The starting design was a 63-residue minibinder, two helices joined by a short loop, set against a helix-turn-helix transcriptional regulator from Rhizobiaceae. Every structure and outcome described here was predicted by computation, and none was tested by experiment.

Target sequence: MSSYEANTPAQVHQFPDILALGIVQLLDEADKHIGDPDAVRSCLDRARAMLRAPDVSHRKLADSRMARWQVKRVVDHVRENIDTTIRCEDLANLCRLSVSHFSKVFRQTFDTSPHAYVLEMRIEHAKRLLMETDEPLALIALACGLSDQSHFSRSFRHQTGETPRAWRRKCSRFGC

Starting binder sequence: SPMRRRMAQLRQILAILDQQAQELLKQEDGPGKDRIRRAIVKSYTANQRELDALEAEDARDAA

The binder's helices met around the target's L142, on an exposed hydrophobic stretch of helix. From the first helix, A21, L24 and L25 lay against L142, while D18 rested on the target's P136 and L139. From the second, R37, I40 and V41 also touched L142, and Y44 covered the target's E135, P136 and L139.

Polar contacts bordered this patch. The binder's D29 and K33 hydrogen-bonded to the target's S147, and R37 to the backbone of L142 and L146. The binder's D34 and R38 reached a separate target loop, D83 to T85. Each trial below was made on the incumbent, the best design up to that point, and compared with it.

## Trial 1: V41→G

The binder's V41, in the second helix, sat against the target's L142 and A143. With V41→G, predicted binding worsened sharply.

The variant could not be placed on the target with confidence. Glycine has no side chain to cover that hydrophobic surface and also tends to loosen a helix, so both packing and local structure probably suffered. The starting design remained the incumbent.

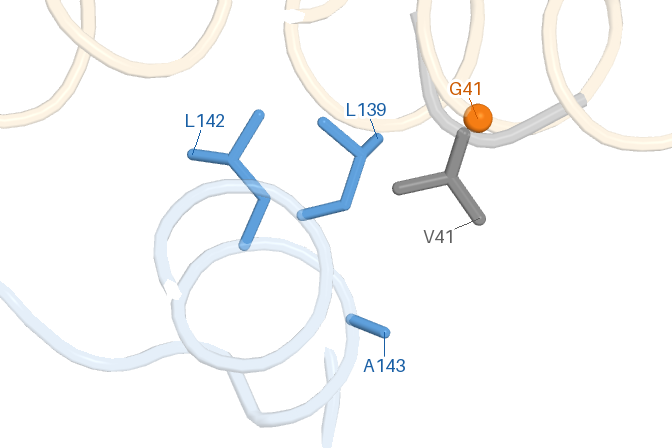
V41→G overlaid on the earlier pose near the target's L139, L142 and A143, with the old side chain gray, the new residue orange and target residues blue. Dashes in these pictures mark polar contacts in a single prediction; some don't hold up in repeat predictions, and the text doesn't count them.

## Trial 2: L25→Y and Y44→L

L25, in the binder's first helix, lay among the target's A138, A141, L142 and D148. Y44, in the second, covered E135, P136 and L139. The affinity of the variant with L25→Y and Y44→L was estimated to be far below the incumbent's.

No reliable pose emerged, and the pair was dropped. Tyrosine may have fitted poorly in the space leucine occupied at 25, and leucine may have covered too little at 44, but their effects could not be separated.

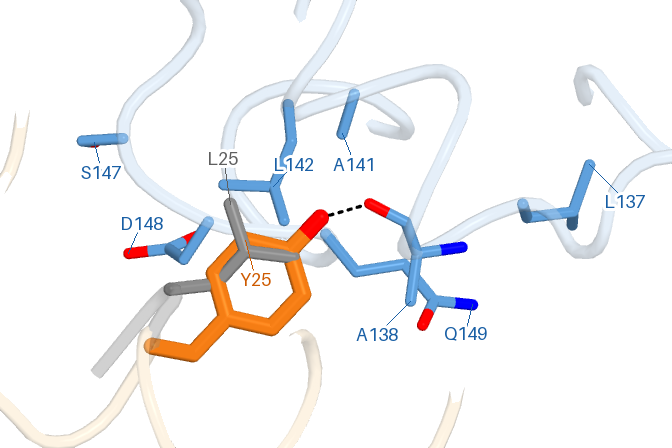
L25→Y among the target's A138, A141, L142 and D148.

## Trial 3: I36→A

I36, early in the binder's second helix, had no lasting contact with the target. Introducing I36→A gave a large improvement in predicted binding.

A36 did not engage the target either, so the contacts did not explain the gain. Alanine favors a helix more than the β-branched isoleucine does, and it may have steadied the turn carrying the binder's R37. The variant became the incumbent, and A36 was carried forward.

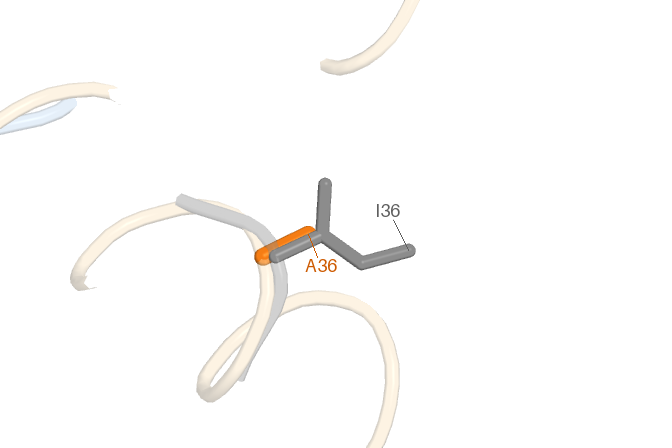
I36→A, with no target residue near enough to be drawn.

## Trial 4: R38→I and Y44→G

The binder's R38 formed a salt bridge with the target's D83 and leaned on D83 and T84, while Y44 lay across E135, P136 and L139. The predicted consequence of R38→I with Y44→G was much weaker binding.

The complex had no dependable arrangement. Isoleucine cannot pair with an aspartate, and glycine offers nothing in place of an aromatic ring. Either loss might have been enough, and neither replacement was kept.

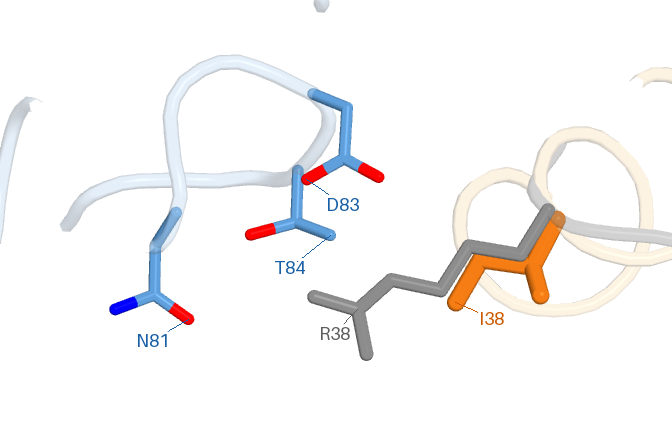
R38→I overlaid on the earlier pose beside the target's N81, D83 and T84.

## Trial 5: S43→A

S43 sat in the binder's second helix, next to Y44, without regularly touching the target. The S43→A variant's affinity was estimated to be close to the incumbent's.

A43 likewise stayed off the interface. Exchanging one small side chain for another apparently mattered little here, even though alanine suits a helix better. The incumbent kept its serine.

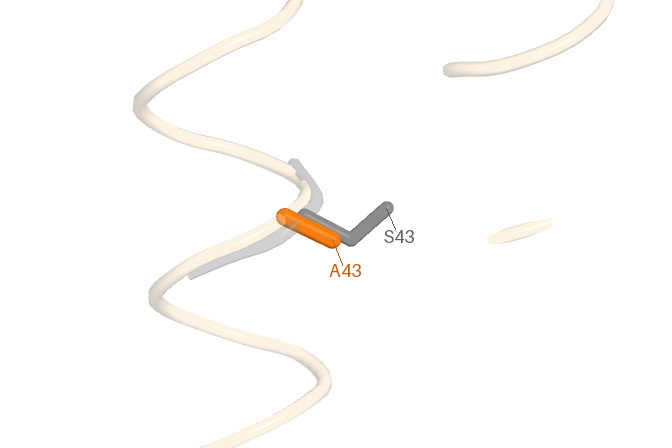
S43→A, with no target residue within drawing range.

## Trial 6: Q22→L and R38→K

Q22, in the binder's first helix, only grazed the target's A138 and Q149. R38 lay against T84 and paired with D83. Introducing Q22→L and R38→K brought a steep decline in predicted binding.

The variant's position on the target was uncertain, and it was set aside. Lysine keeps the positive charge but is shorter than arginine and lacks its flat guanidinium group, so it may have held D83 less well. Leucine at the polar rim could also have been responsible.

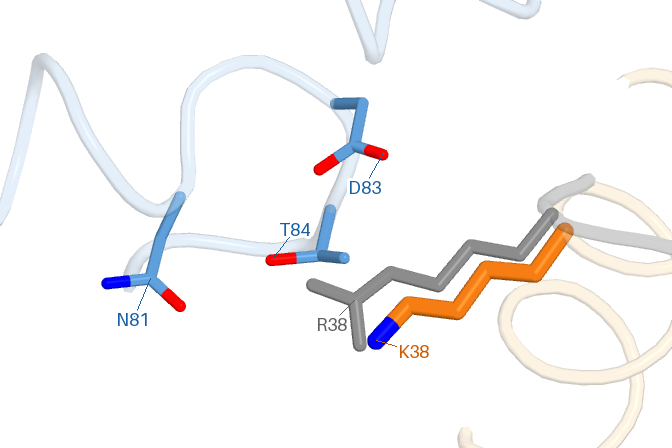
R38→K near the target's N81, D83 and T84.

## Trial 7: E57→Q

E57 lay toward the far end of the binder's second helix and made no sustained contact with the target. Under E57→Q, predicted binding held about level.

Q57 stayed clear of the target too. The replacement removed a negative charge while preserving size, probably too far from the interface to matter. It was not adopted.

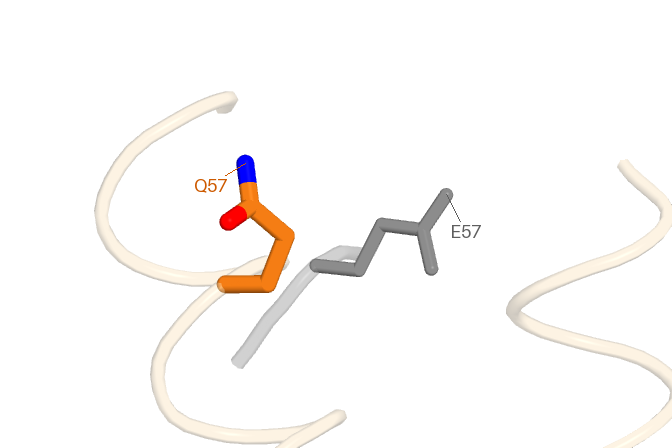
E57→Q, with no target residue close enough to appear.

## Trial 8: A21→P

The binder's A21, within the first helix, fitted against the target's A138 and L142. The A21→P variant's estimated affinity was much lower than the incumbent's.

No trustworthy bound structure was obtained. Proline lacks the backbone hydrogen needed for helical hydrogen bonding, and probably distorted the segment presenting L24 and L25 to the target. Alanine stayed, though the result said more about preserving the helix than about the ideal side-chain size.

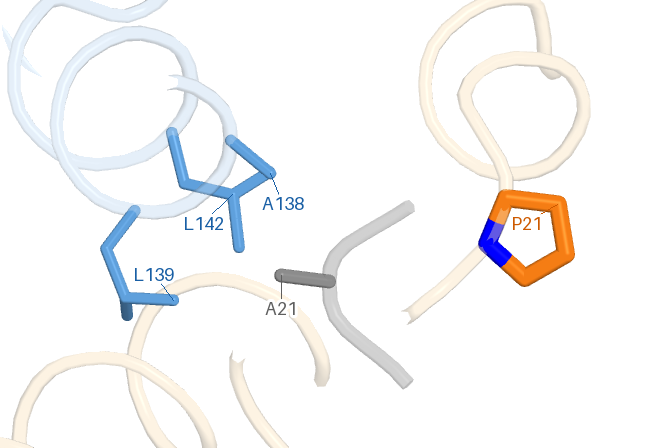
A21→P overlaid on the earlier pose against the target's A138, L139 and L142.

## Trial 9: L25→M and R37→K

The binder's L25 nestled among the target's A138, A141, L142 and D148. R37 lay along L142 and G145 and hydrogen-bonded to the backbone of L142 and L146. Introducing L25→M and R37→K produced a large drop in predicted binding.

Both replacements were chemically conservative, yet the variant found no convincing pose and was discarded. Methionine is more flexible than leucine, and lysine has fewer hydrogen-bond donors than arginine. This trial alone could not show which difference counted.

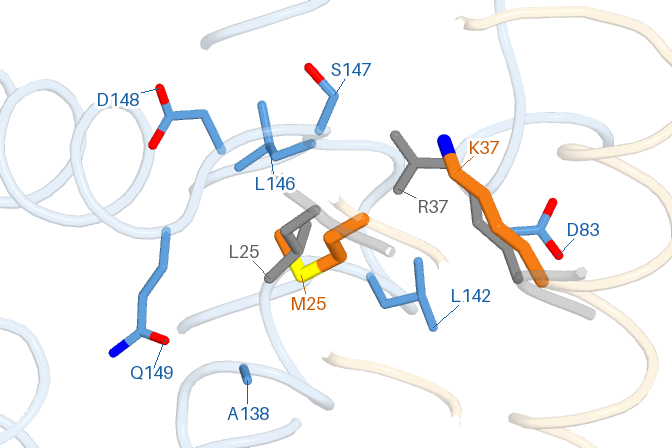
L25→M and R37→K near the target's A138, L142, L146 and D148.

## Trial 10: R37→V and R38→Y

These neighboring binder arginines served different parts of the target: R37 bonded to the backbone of L142 and L146, and R38 paired with D83. The computed effect of R37→V with R38→Y was a severe weakening of binding.

Again the binder could not be reliably positioned. Valine's side chain cannot hydrogen-bond, and tyrosine has no positive charge for D83, so the pair presumably gave up polar anchors to both regions. The arginines were retained.

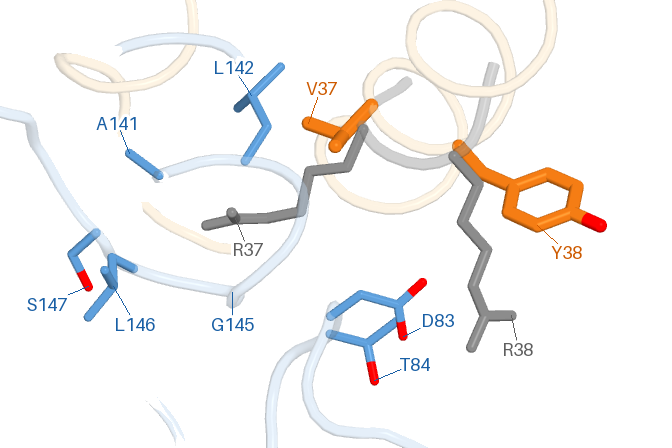
R37→V and R38→Y overlaid on the earlier pose near the target's D83, T84, L142 and L146.

## Trial 11: R37→K

R37→K was now made alone, at the binder residue that lay on the target's L142 and G145 and bonded to the L142 and L146 backbone. Its affinity was estimated to be far lower than the incumbent's.

The pose was once more uncertain, so positive charge was apparently not enough. Arginine's guanidinium can span separate backbone carbonyls in a way that lysine's amine cannot easily match, and valine not at all. R37 stayed. This replacement was sufficient to account for trial 9, leaving the effect of L25→M unknown.

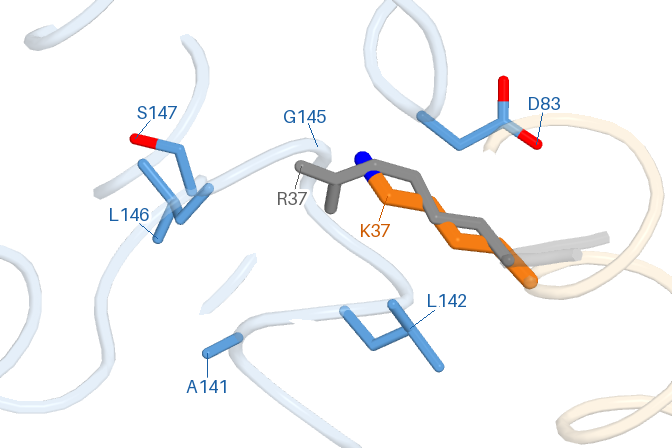
R37→K beside the target's L142, G145, L146 and S147.

## Trial 12: Q12→E and V41→I

Q12, in the binder's first helix, had no consistent target contact, while V41 rested on the target's L142 and A143. Introducing Q12→E and V41→I led to a large decline in predicted binding.

E12 remained off the interface, and I41 still touched L142 and A143, but the binder's R38 lost its packing against D83 and T84. The extra bulk at 41 may have nudged the second helix away from that loop. Together with the glycine result, this suggested a site sized for valine, although the new charge at 12 could not be ruled out. Neither replacement was kept.

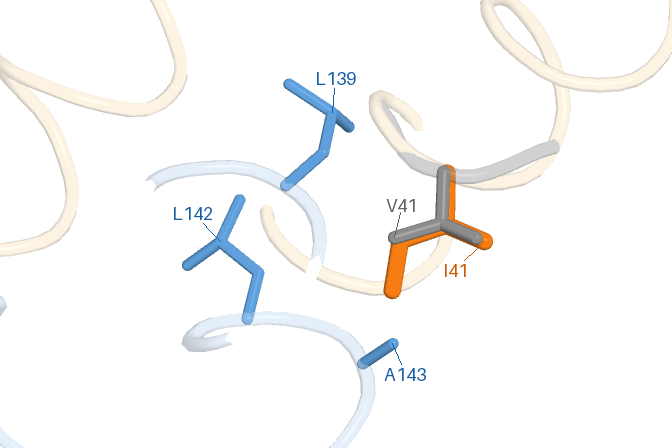
V41→I against the target's L139, L142 and A143.

## Trial 13: L25→A

The binder's L25 filled the space bounded by the target's A138, A141, L142 and D148. With L25→A as the only replacement, modelled binding worsened greatly.

The variant had no well-defined place on the target. Alanine preserves a helix well, so lost hydrophobic packing was the likelier cause. Leucine was retained. The tyrosine and methionine variants had also fared badly, but each had carried another replacement.

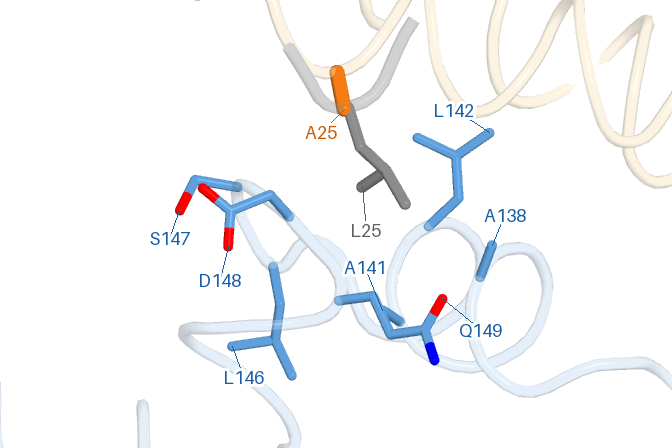
L25→A facing the target's A138, A141, L142 and D148.

## Trial 14: R35→V and T45→R

Both positions lay in the binder's second helix, where R35 had no persistent target contact and T45 just brushed the target's E135. The affinity of the variant with R35→V and T45→R was estimated to be far higher than the incumbent's.

R45 lay against E135 and formed a salt bridge with it, while V35 stayed off the target. The binder's V41 gained contact with L139, and D34 stopped packing on T85 but kept its hydrogen bonds there. A long, positive side chain reaching an acidic residue at the rim was the most plausible explanation, though neither replacement was tried alone. Both were carried forward in the new incumbent.

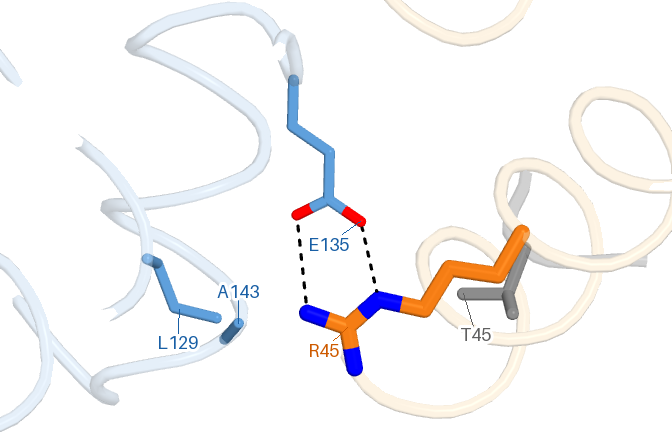
T45→R near the target's L129, E135 and A143.

## Trial 15: Y44→S

The binder's Y44 spread over the target's E135, P136 and L139, beside the new R45. Introducing Y44→S gave a large fall in predicted binding.

S44 touched only L139, leaving E135 and P136 without the ring's cover. Aromatic rings stack well on proline, and that broad contact was probably what serine lacked. The same reading fitted the earlier leucine and glycine variants, although both had included other changes. Tyrosine stayed.

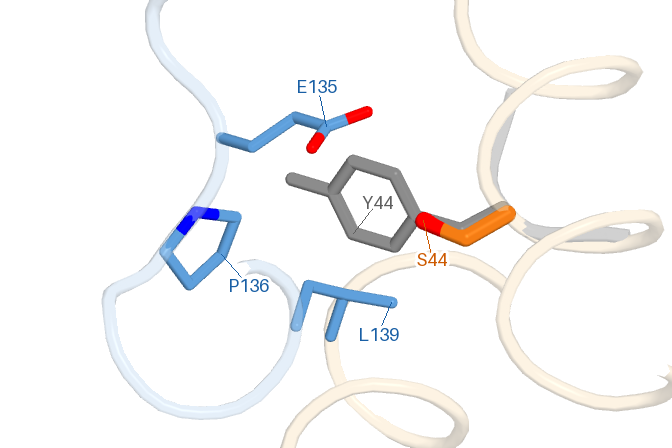
Y44→S over the target's E135, P136 and L139.

## Trial 16: D29→Y and D34→Y

D29, in the binder's loop, hydrogen-bonded to the target's S147. D34, near the start of the second helix, rested on T84 and bonded to both the side chain and backbone of T85. The predicted consequence of D29→Y with D34→Y was far poorer binding.

No credible pose was found, and the pair was dropped. Compact carboxylates suit short hydrogen bonds to hydroxyls and backbone amides, whereas tyrosines probably could not reproduce that geometry and may have crowded the target's loops. The share of each remained unknown.

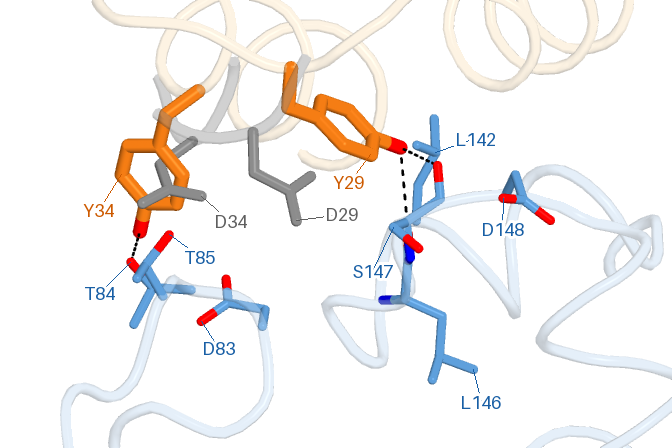
D29→Y and D34→Y near the target's T84, T85 and S147.

## Trial 17: L24→I

L24, in the binder's first helix, touched only the target's L142. The L24→I variant's estimated affinity was about the same as the incumbent's.

I24 kept that contact. This position seemed to accept a hydrophobic side chain of the same size with different branching, perhaps because it lay at the edge of the patch. With no clear gain, the incumbent kept leucine.

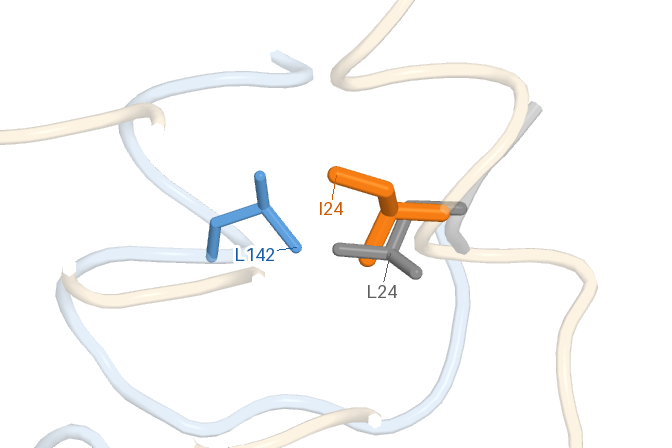
L24→I beside the target's L142.

## The resulting design

The best design overall came from trial 14 and differed from the start by R35→V, I36→A and T45→R. Its interface was modelled with confidence, and its predicted binding was far better than the starting design's.

Final binder sequence: SPMRRRMAQLRQILAILDQQAQELLKQEDGPGKDVARRAIVKSYRANQRELDALEAEDARDAA

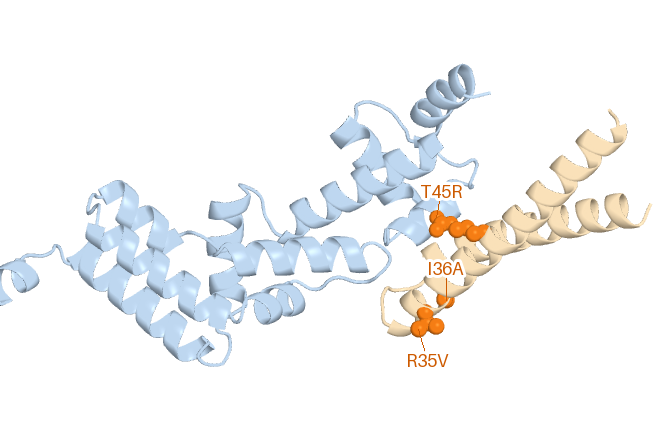
The whole final complex, with the target pale blue, the binder pale orange and the side chains changed from the start as orange spheres.

## What the target wants

The predictions favored a close hydrophobic fit around the target's L142, supplied by the binder's A21, L24, L25, I40 and V41. Leucine at 25 and valine at 41 were best left intact, while 24 accepted isoleucine. Position 44 called for a broad side chain such as tyrosine over the target's P136 and L139.

Around that core, they favored specific polar partners. The clearest was arginine at binder position 37 for the target's L142 and L146 backbone. Support for arginine at 38 facing D83, arginine at 45 facing E135, and aspartates at 29 and 34 facing S147 and T85 came from paired replacements and was less direct. The binder's D18, K33 and I40 made contacts but were never varied. Off the interface, alanine was much preferred to isoleucine at 36, whereas the replacements at 43 and 57 made little difference.

The predictions argued against shrinking the side chains at 25, 41 or 44, putting proline or glycine into the contacting helices, and treating lysine as a substitute for arginine at 37.